The target is a bacterial DUF4440 domain-containing protein.

Target sequence: MSRLMSLVLTMGFAVALGGPSRTQDEGAKAGKAGSAAKDAGSSKDVKQDLLDLSKQKWLWMSECKVDELAALFHEEAVFVHMGGAMTRVQELDVIKGGTIQYKKVDIQESSVRVIGTTAIVLNRIRLLAIVGGNEVTTPFMVTEAYVQQDGKWKLAQLSFTRLLGS

Starting minibinder: SKDDDDVDYLIFEVFFFLRLKGLSKKEQLELLEEVISYLEGYLRQLKAAGNKDQREIKVTERVIQELKNIYKVVLKEYNQ

Predicted starting complex, target first:
């Protein structure tokens, strides 16, 4: 198994098809306007709203509800998948085009941390997907970062972390 | 199984690599052909071994088939 995975990953990296080097742009400087957004502290309702929103997001991804997802995604959202990071436009395009089909998201555990105007939702899932004509099932820990903008929660980052093993 | 989980994750990795590296459809097909050809040679070596590793043979056969499925998808896109 690991030898075969190493061979395929090596072939993917070692094939000289002119793979461009990836450069992250970090030109944005700190311009933090400290706004006093006053959410009530002990907010079971806020945590439950975020859990419901996260579950709705998975349904929208499975149903290819691109317009609803576009409204949920922050304009600067980033999506980290197994092959790298995608922009908001790229994520919406792969969902719209059906190049990845999120067939079933089996949410096994969820947690929410609200930290000021930011919320972190963790979902432990098993994802049933169609990827390049192949049915695949993979366990992930999925991190969702939400920011509050104009009284609404917007998804700013979604990251899939492979869960290893037993 | 662990092997099934590893293969499924590998297929995700390969597919996203093809999509995120800015390769043309032709370049994607050429890369897949090279990888499949290499793995088919590896499979022949495994099958020719005196003490056959049946687990590695099964996994290699599955990876080859799933890469061929990706190839078919990319070929359809290329031919429009």
């Amino acid at each position: 198994m690991s030898r075969l995975m190493s061979l395929v990953l090596t072939m993917g990296f070692a094939v000289a098809l002119g793979g461009p080097s990836r450069t992250q742009d970090e030109g944005a400087k700190a311009g933090k306007a400290g706004s006093a957004a006053k959410d009530a502290g002990s907010s079971k309702d806020v945590k439950q709203d975020l859990l419901d929103l996260s579950k709705q997001k998975w349904l929208w991804m499975s149903e290819c509800k691109v317009d609803e997802l576009a409204a949920l995604f922050h304009e600067e959202a980033v999506f980290v998948h197994m092959g790298g990071a995608m922009t908001r436009v790229q994520e919406l395009d792969v969902i719209k085009g059906g190049t990845i089909q999120y067939k079933k998201v089996d949410i096994q555990e969820s947690s929410v941390r609200v930290i000021g105007t930011t919320a972190i939702v963790l979902n432990r899932i098993r994802l049933l997907a169609i990827v390049g004509g192949n049915e695949v099932t993979t366990p992930f820990m999925v991190t969702e970062a939400y920011v509050q903008q104009d009284g609404k929660w917007k998804l700013a980052q979604l990251s899939f972390t492979r869960l290893l093993g037993s | 199984s662990k092997d099934d989980d590893d293969v499924d994750y590998l297929i995700f990795e390969v597919f996203f690599f093809l999509r995120l590296k800015g390769l043309s459809k032709k370049e994607q097909l050429e890369l897949l052909e090279e990888v499949i050809s290499y793995l088919e040679g590896y499979l022949r070596q495994l099958k020719a071994a005196g003490n056959k590793d049946q687990r590695e043979i099964k996994v290699t056969e599955r990876v080859i088939q799933e890469l061929k499925n990706i190839y078919k998808v990319v070929l359809k896109e290329y031919n429009q």

All structures and binding changes here reflect a model's predictions for each variant's interface, not measurements.

The predicted effect of Asp8→Ser + Phe12→Pro + Leu31→Phe on binding is strongly negative, with no reliable bound arrangement. In the starting binder, Phe12 on helix 1 sits among target Met82, Val131, Val136, Thr138 and Phe140, Asp8 hydrogen-bonds to the backbone of target Thr137, and Leu31 on helix 2 touches target Val15. Proline removes a well-packed ring and can distort a helix, so it is the likeliest culprit, though the swaps aren't separated here.

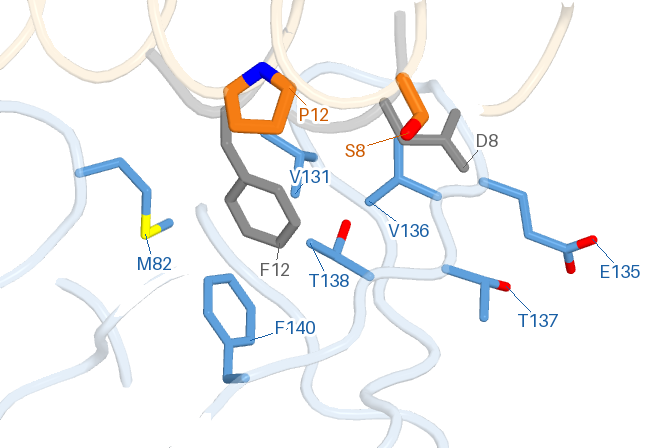
Phe12→Pro and Asp8→Ser laid onto the starting pose near target Met82, Val136, Thr137 and Phe140, with old side chains gray, new ones orange and target residues blue. Each close-up shows one of several predicted models, with close polar atoms joined by dashes; the discussion ignores those that don't recur across predictions.

If we introduce Asp5→Trp + Phe17→Gln + Val59→Trp, the prediction is much looser binding, again without a trustworthy placement. The binder's Asp5 forms a salt bridge with target Arg126, which tryptophan cannot replace, while its Phe17 and Val59 rest against target Gly12 and Met1. Lost charge pairing, lost packing or added bulk could each contribute.

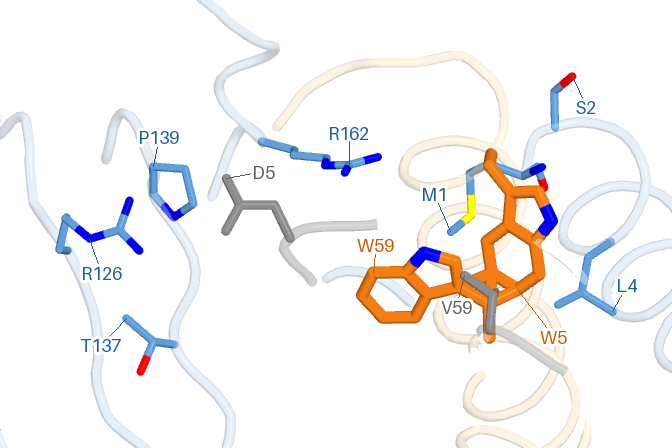
Asp5→Trp and Val59→Trp laid onto the starting pose, near target Met1, Arg126 and Arg162.

Val59→Trp alone seems to diminish predicted affinity. The valine on helix 3 contacts target Met1, whereas tryptophan finds no lasting partner. The binder shifts, and its Leu10 loses contact with target Val8. The large ring probably fits poorly, but this loss is smaller than the previous one, suggesting that the other swaps there add to the damage.

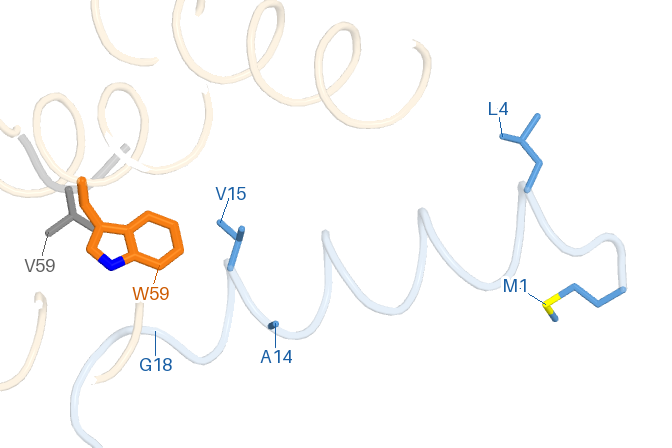
Val59→Trp with target Met1, Leu4 and Val15.

The Glu13→Ser variant is judged far worse in predicted binding than the current lead, which is still the starting design. Glu13 on helix 1 only grazes target Met5, Leu9 and Met82, yet with serine the binder cannot be placed with confidence. Those contacts don't explain the drop. Serine's weaker preference for helices is one possibility.

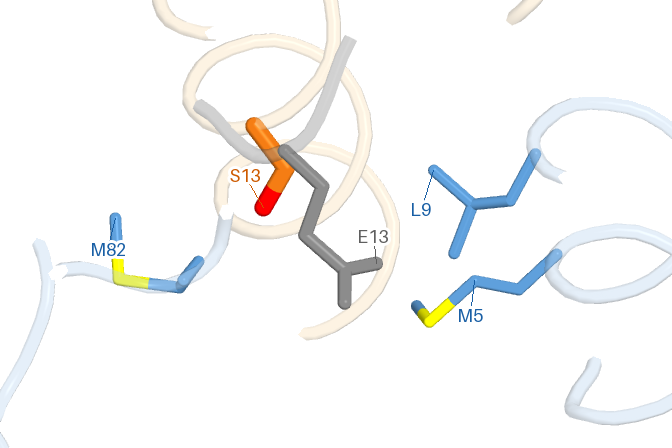
Glu13→Ser with target Met5, Leu9 and Met82.

Modelled binding with Tyr9→Thr + Glu13→Phe + Leu31→Phe worsens. The binder's Tyr9 lies against target Met82, Phe140 and Arg162; threonine keeps Met82 and hydrogen-bonds to Arg162 but no longer reaches Phe140. The new Phe13 meets target Leu9, and Phe31 meets target Met11, Gly12 and Val15. Elsewhere, binder Asp6 loses its salt bridge to target Arg162, and binder Phe16 and Leu20 lose some packing. The added hydrophobic contacts apparently don't make up for what helix 1 gives away.

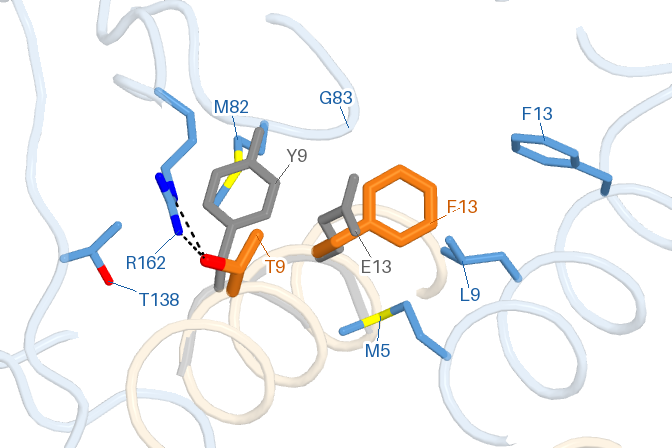
Tyr9→Thr and Glu13→Phe with target Leu9, Met82 and Arg162.

The computed effect of Lys2→Asn is neutral. Lys2, at the tip of helix 1, only brushes target Ser166, and asparagine has no consistent contact, so there seems little to lose. Like every neutral variant here, it is set aside.

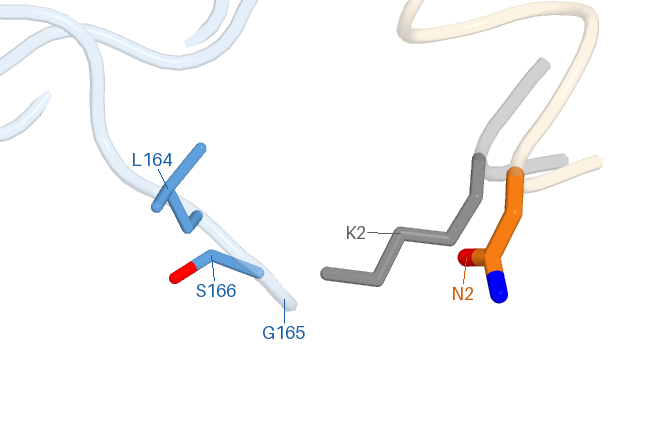
Lys2→Asn near target Leu164, Gly165 and Ser166.

If we introduce Glu66→Gln, we can expect steady binding. Either residue on helix 3 leans on target Asn134 and hydrogen-bonds to it through the binder's backbone. A backbone bond needs no side-chain charge, which may be why removing it matters so little.

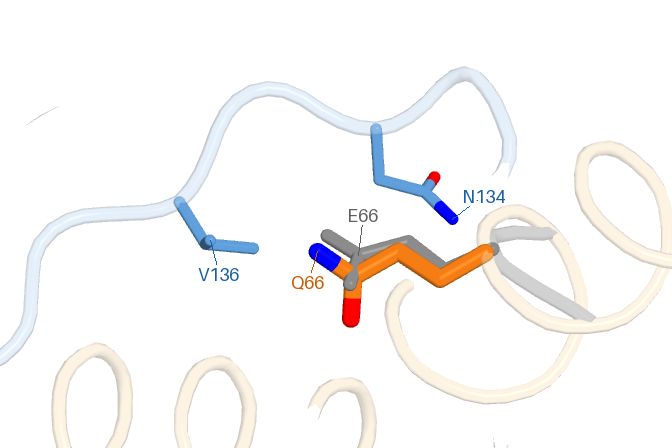
Glu66→Gln beside target Asn134 and Val136.

Lys21→Ser seems to enhance predicted affinity, and this variant becomes the current lead. Lys21 on helix 1 makes only glancing contact with target Pro20, and serine makes no persistent contact at all. The contacts offer no clear reason for the gain.

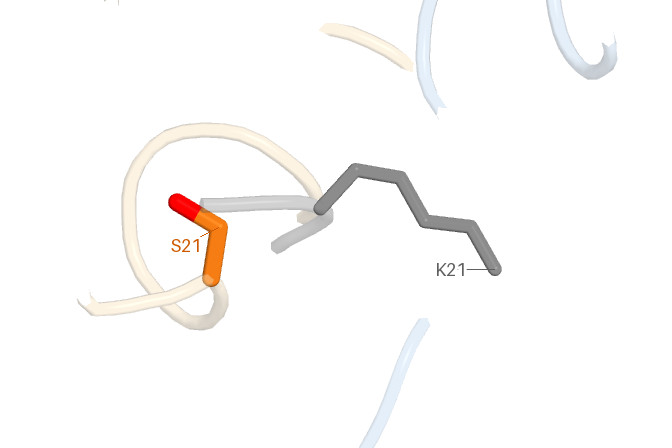
Lys21→Ser, with no target residue close enough to be drawn.

Set against the current lead, the Phe12→Trp variant is judged far better in predicted binding, and the swap is carried forward with Ser21. Phe12 occupies a largely hydrophobic patch formed by target Met82, Leu127, Val131, Val136, Thr138 and Phe140. Tryptophan extends to target Ile100 and Ala129 and forms a hydrogen bond with Thr138. The indole plausibly suits this site in two ways: its larger face covers more nonpolar surface, and its NH can pair with the threonine hydroxyl.

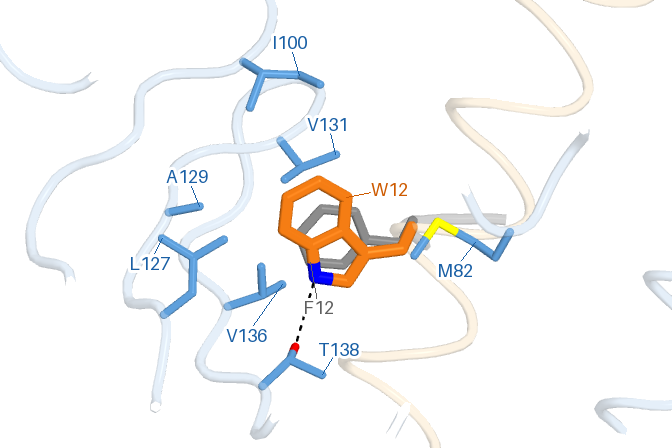
Phe12→Trp among target Met82, Ile100, Leu127, Ala129 and Thr138.

Predicted binding with Phe16→Tyr holds. Both rings, a helical turn beyond binder Trp12, nestle against target His81, Met82, Met86 and Ile100, and tyrosine adds a hydrogen bond to His81. That bond may only repay the cost of taking the hydroxyl out of water.

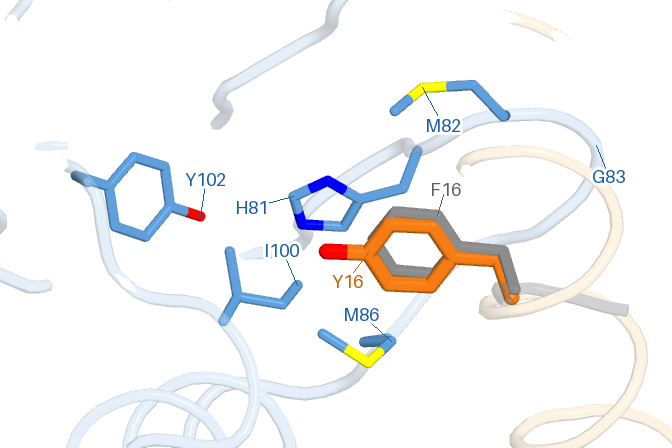
Phe16→Tyr with target His81, Met82, Met86 and Ile100.

The modelled effect of Asp5→Glu + Phe16→Ile + Glu66→Ala is positive, and all three swaps join the current lead. Binder position 5 gives up its backbone hydrogen bond to target Arg162 and now only skims the surface. Ile16 keeps target His81 and Met82 but lets go of Met86 and Ile100, while Ala66 retains just the backbone bond to target Asn134. Meanwhile, binder Leu20 gains contact with target Ala85. Since the swapped residues themselves lose contacts, better seating of the helix is only a guess, and no single swap can take the credit.

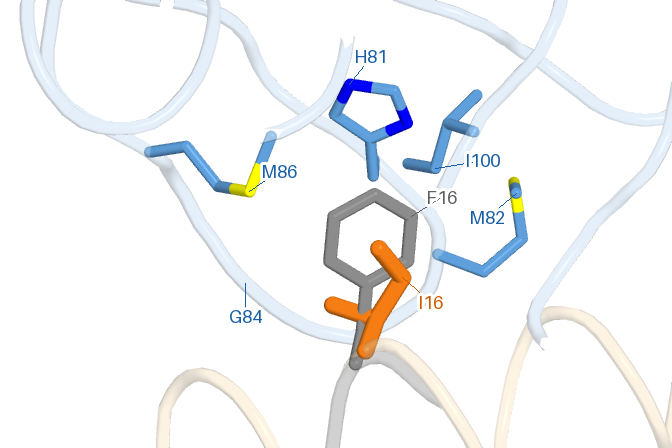
Phe16→Ile, with the old binder laid onto the new pose, near target His81, Met82, Met86 and Ile100.

If we introduce Leu31→Ile, computed binding stays level. In the current lead, Leu31 has no stable target contact. Isoleucine reaches target Leu4, and binder Glu5 and Trp12 pick up some packing, but binder Lys2 comes close to the like-charged target Arg162. These changes may cancel, or each may simply be minor.

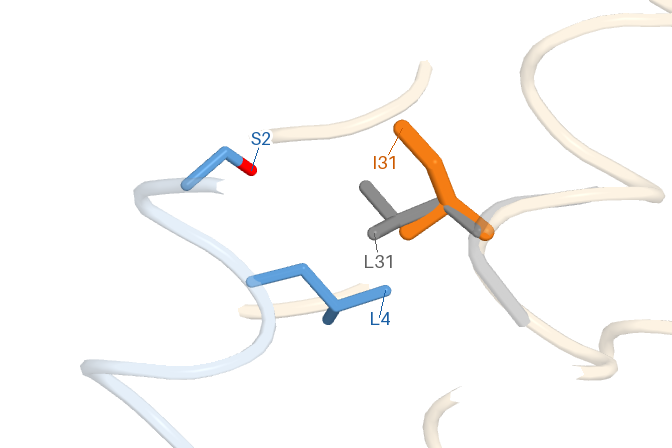
Leu31→Ile near target Ser2 and Leu4.

Leu31→Ala seems to leave predicted affinity intact. Alanine also touches target Leu4, and extra contacts appear elsewhere, including binder Glu13 against target Met82. Trimming the side chain this far at no cost suggests that the interface doesn't depend on its bulk.

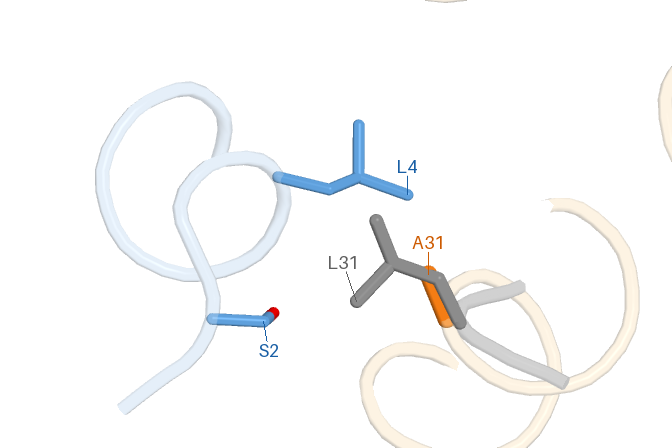
Leu31→Ala near target Ser2 and Leu4.

The Phe17→Pro variant is judged equivalent to the current lead in modelled binding. Phe17 has no regular target partner in this design, while proline touches target Gly83, and binder Tyr9 gains a hydrogen bond to the backbone of target Pro139. Proline may be tolerated because it displaces no anchoring side chain, although it remains a folding risk within a helix.

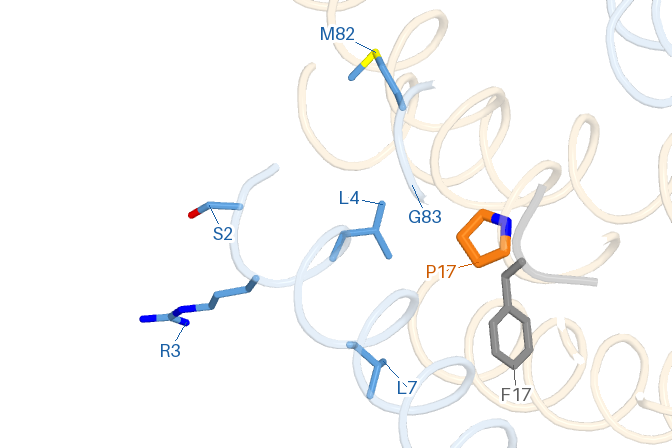
Phe17→Pro near target Leu4, Leu7, Met82 and Gly83.

Binding with Asp3→Val + Trp12→Phe + Tyr38→Arg is predicted to worsen. Binder position 3 has no settled contact either way, and Arg38 merely brushes target Val15 where tyrosine had no firm partner. Phe12, however, loses the hydrogen bond to target Thr138 and the packing against Met82, Ile100 and Ala129. A new salt bridge from binder Glu5 to target Arg126 doesn't rescue the variant. Given the earlier single swap at position 12, losing tryptophan is the likely cause, though the other swaps may contribute.

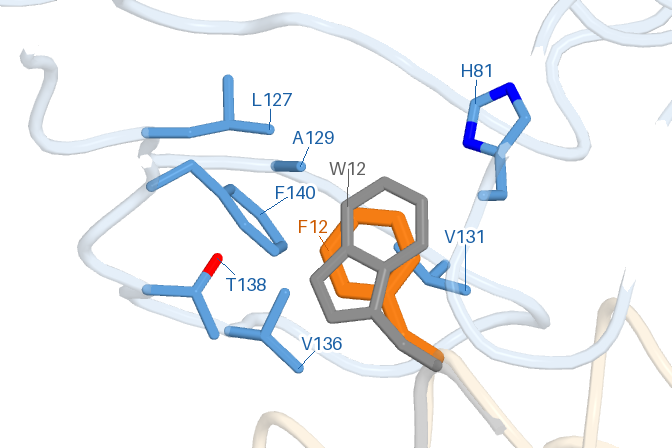
Trp12→Phe among target Leu127, Ala129, Val131, Val136, Thr138 and Phe140.

The expected effect of Ile70→Leu is neutral. Both residues on helix 3 sit against target Gly132 and share a backbone-to-backbone hydrogen bond with it. Moving the side chain's branch point apparently matters little to this main-chain contact.

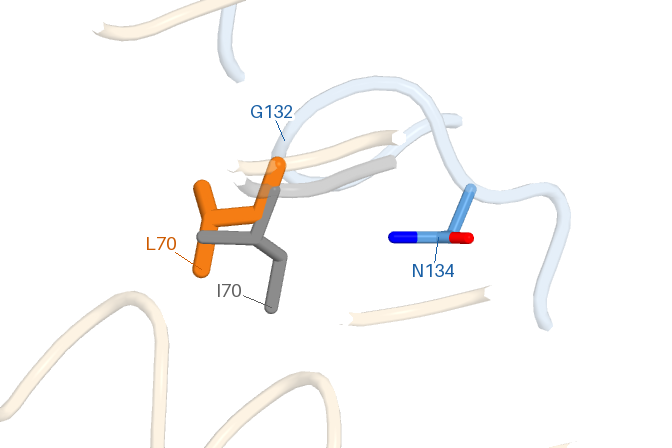
Ile70→Leu beside target Gly132 and Asn134.

If we introduce Leu31→Phe alone, predicted binding is about the same. Where leucine was disengaged, the ring reaches target Met11, Gly12 and Val15, while binder Lys2 again approaches target Arg162. The tolerance suggests that the earlier losses involving Phe31 come from the accompanying swaps, although those variants have a different background.

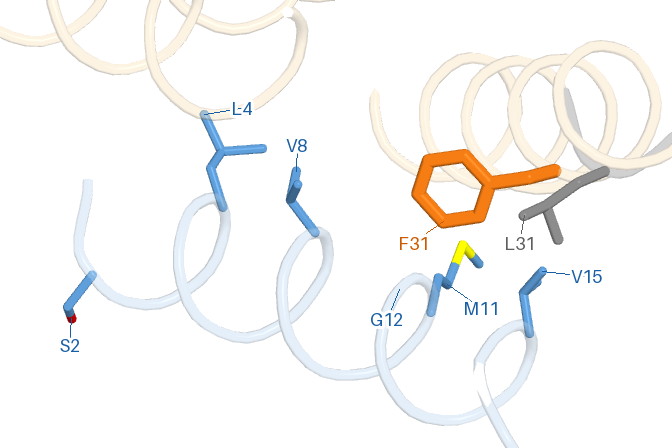
Leu31→Phe with target Met11, Gly12 and Val15.

The best design overall carries Asp5→Glu + Phe12→Trp + Phe16→Ile + Lys21→Ser + Glu66→Ala. It is predicted to bind far better than the start, with a confidently modelled interface.

Final sequence: SKDDEDVDYLIWEVFIFLRLSGLSKKEQLELLEEVISYLEGYLRQLKAAGNKDQREIKVTERVIQALKNIYKVVLKEYNQ

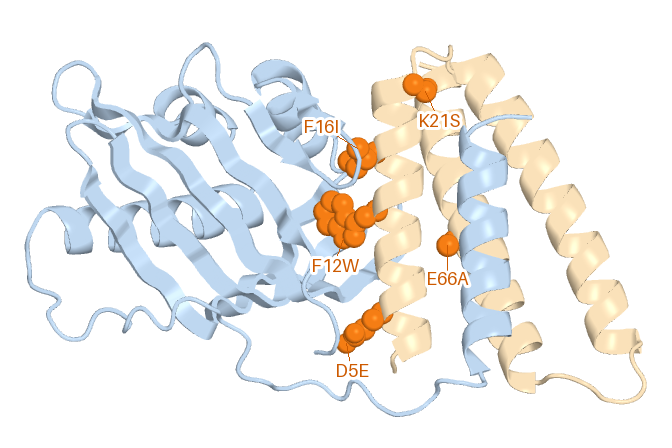
The whole final complex, with the target pale blue, the binder pale orange and the side chains that differ from the start as orange spheres.

For this target, the predictions favor a hydrophobic face on helix 1 centered on tryptophan at position 12, which covers the patch around target Ile100, Leu127 and Ala129 and hydrogen-bonds to Thr138. Binder Tyr9, Ile11, Phe15 and Leu20 supply the surrounding packing. Position 16 accepts phenylalanine or tyrosine, and isoleucine in the combination tested. At the edge, binder Asp6 pairs with target Arg162, and binder Asp8 bonds to the backbone of target Thr137. Helix 3 holds target Gly132 and Asn134 through its Asn69, Val73 and the backbone at positions 66 and 70, where the side chains have some latitude.

The predictions also prefer serine to lysine at binder position 21, for unclear reasons, and are indifferent to the single swaps tried at 2, 17 and 31. They argue against shrinking Trp12, placing serine at 13 or tryptophan at 59 and, with less certainty because the swaps came in groups, against proline at 12 or trimming Asp8 or Tyr9.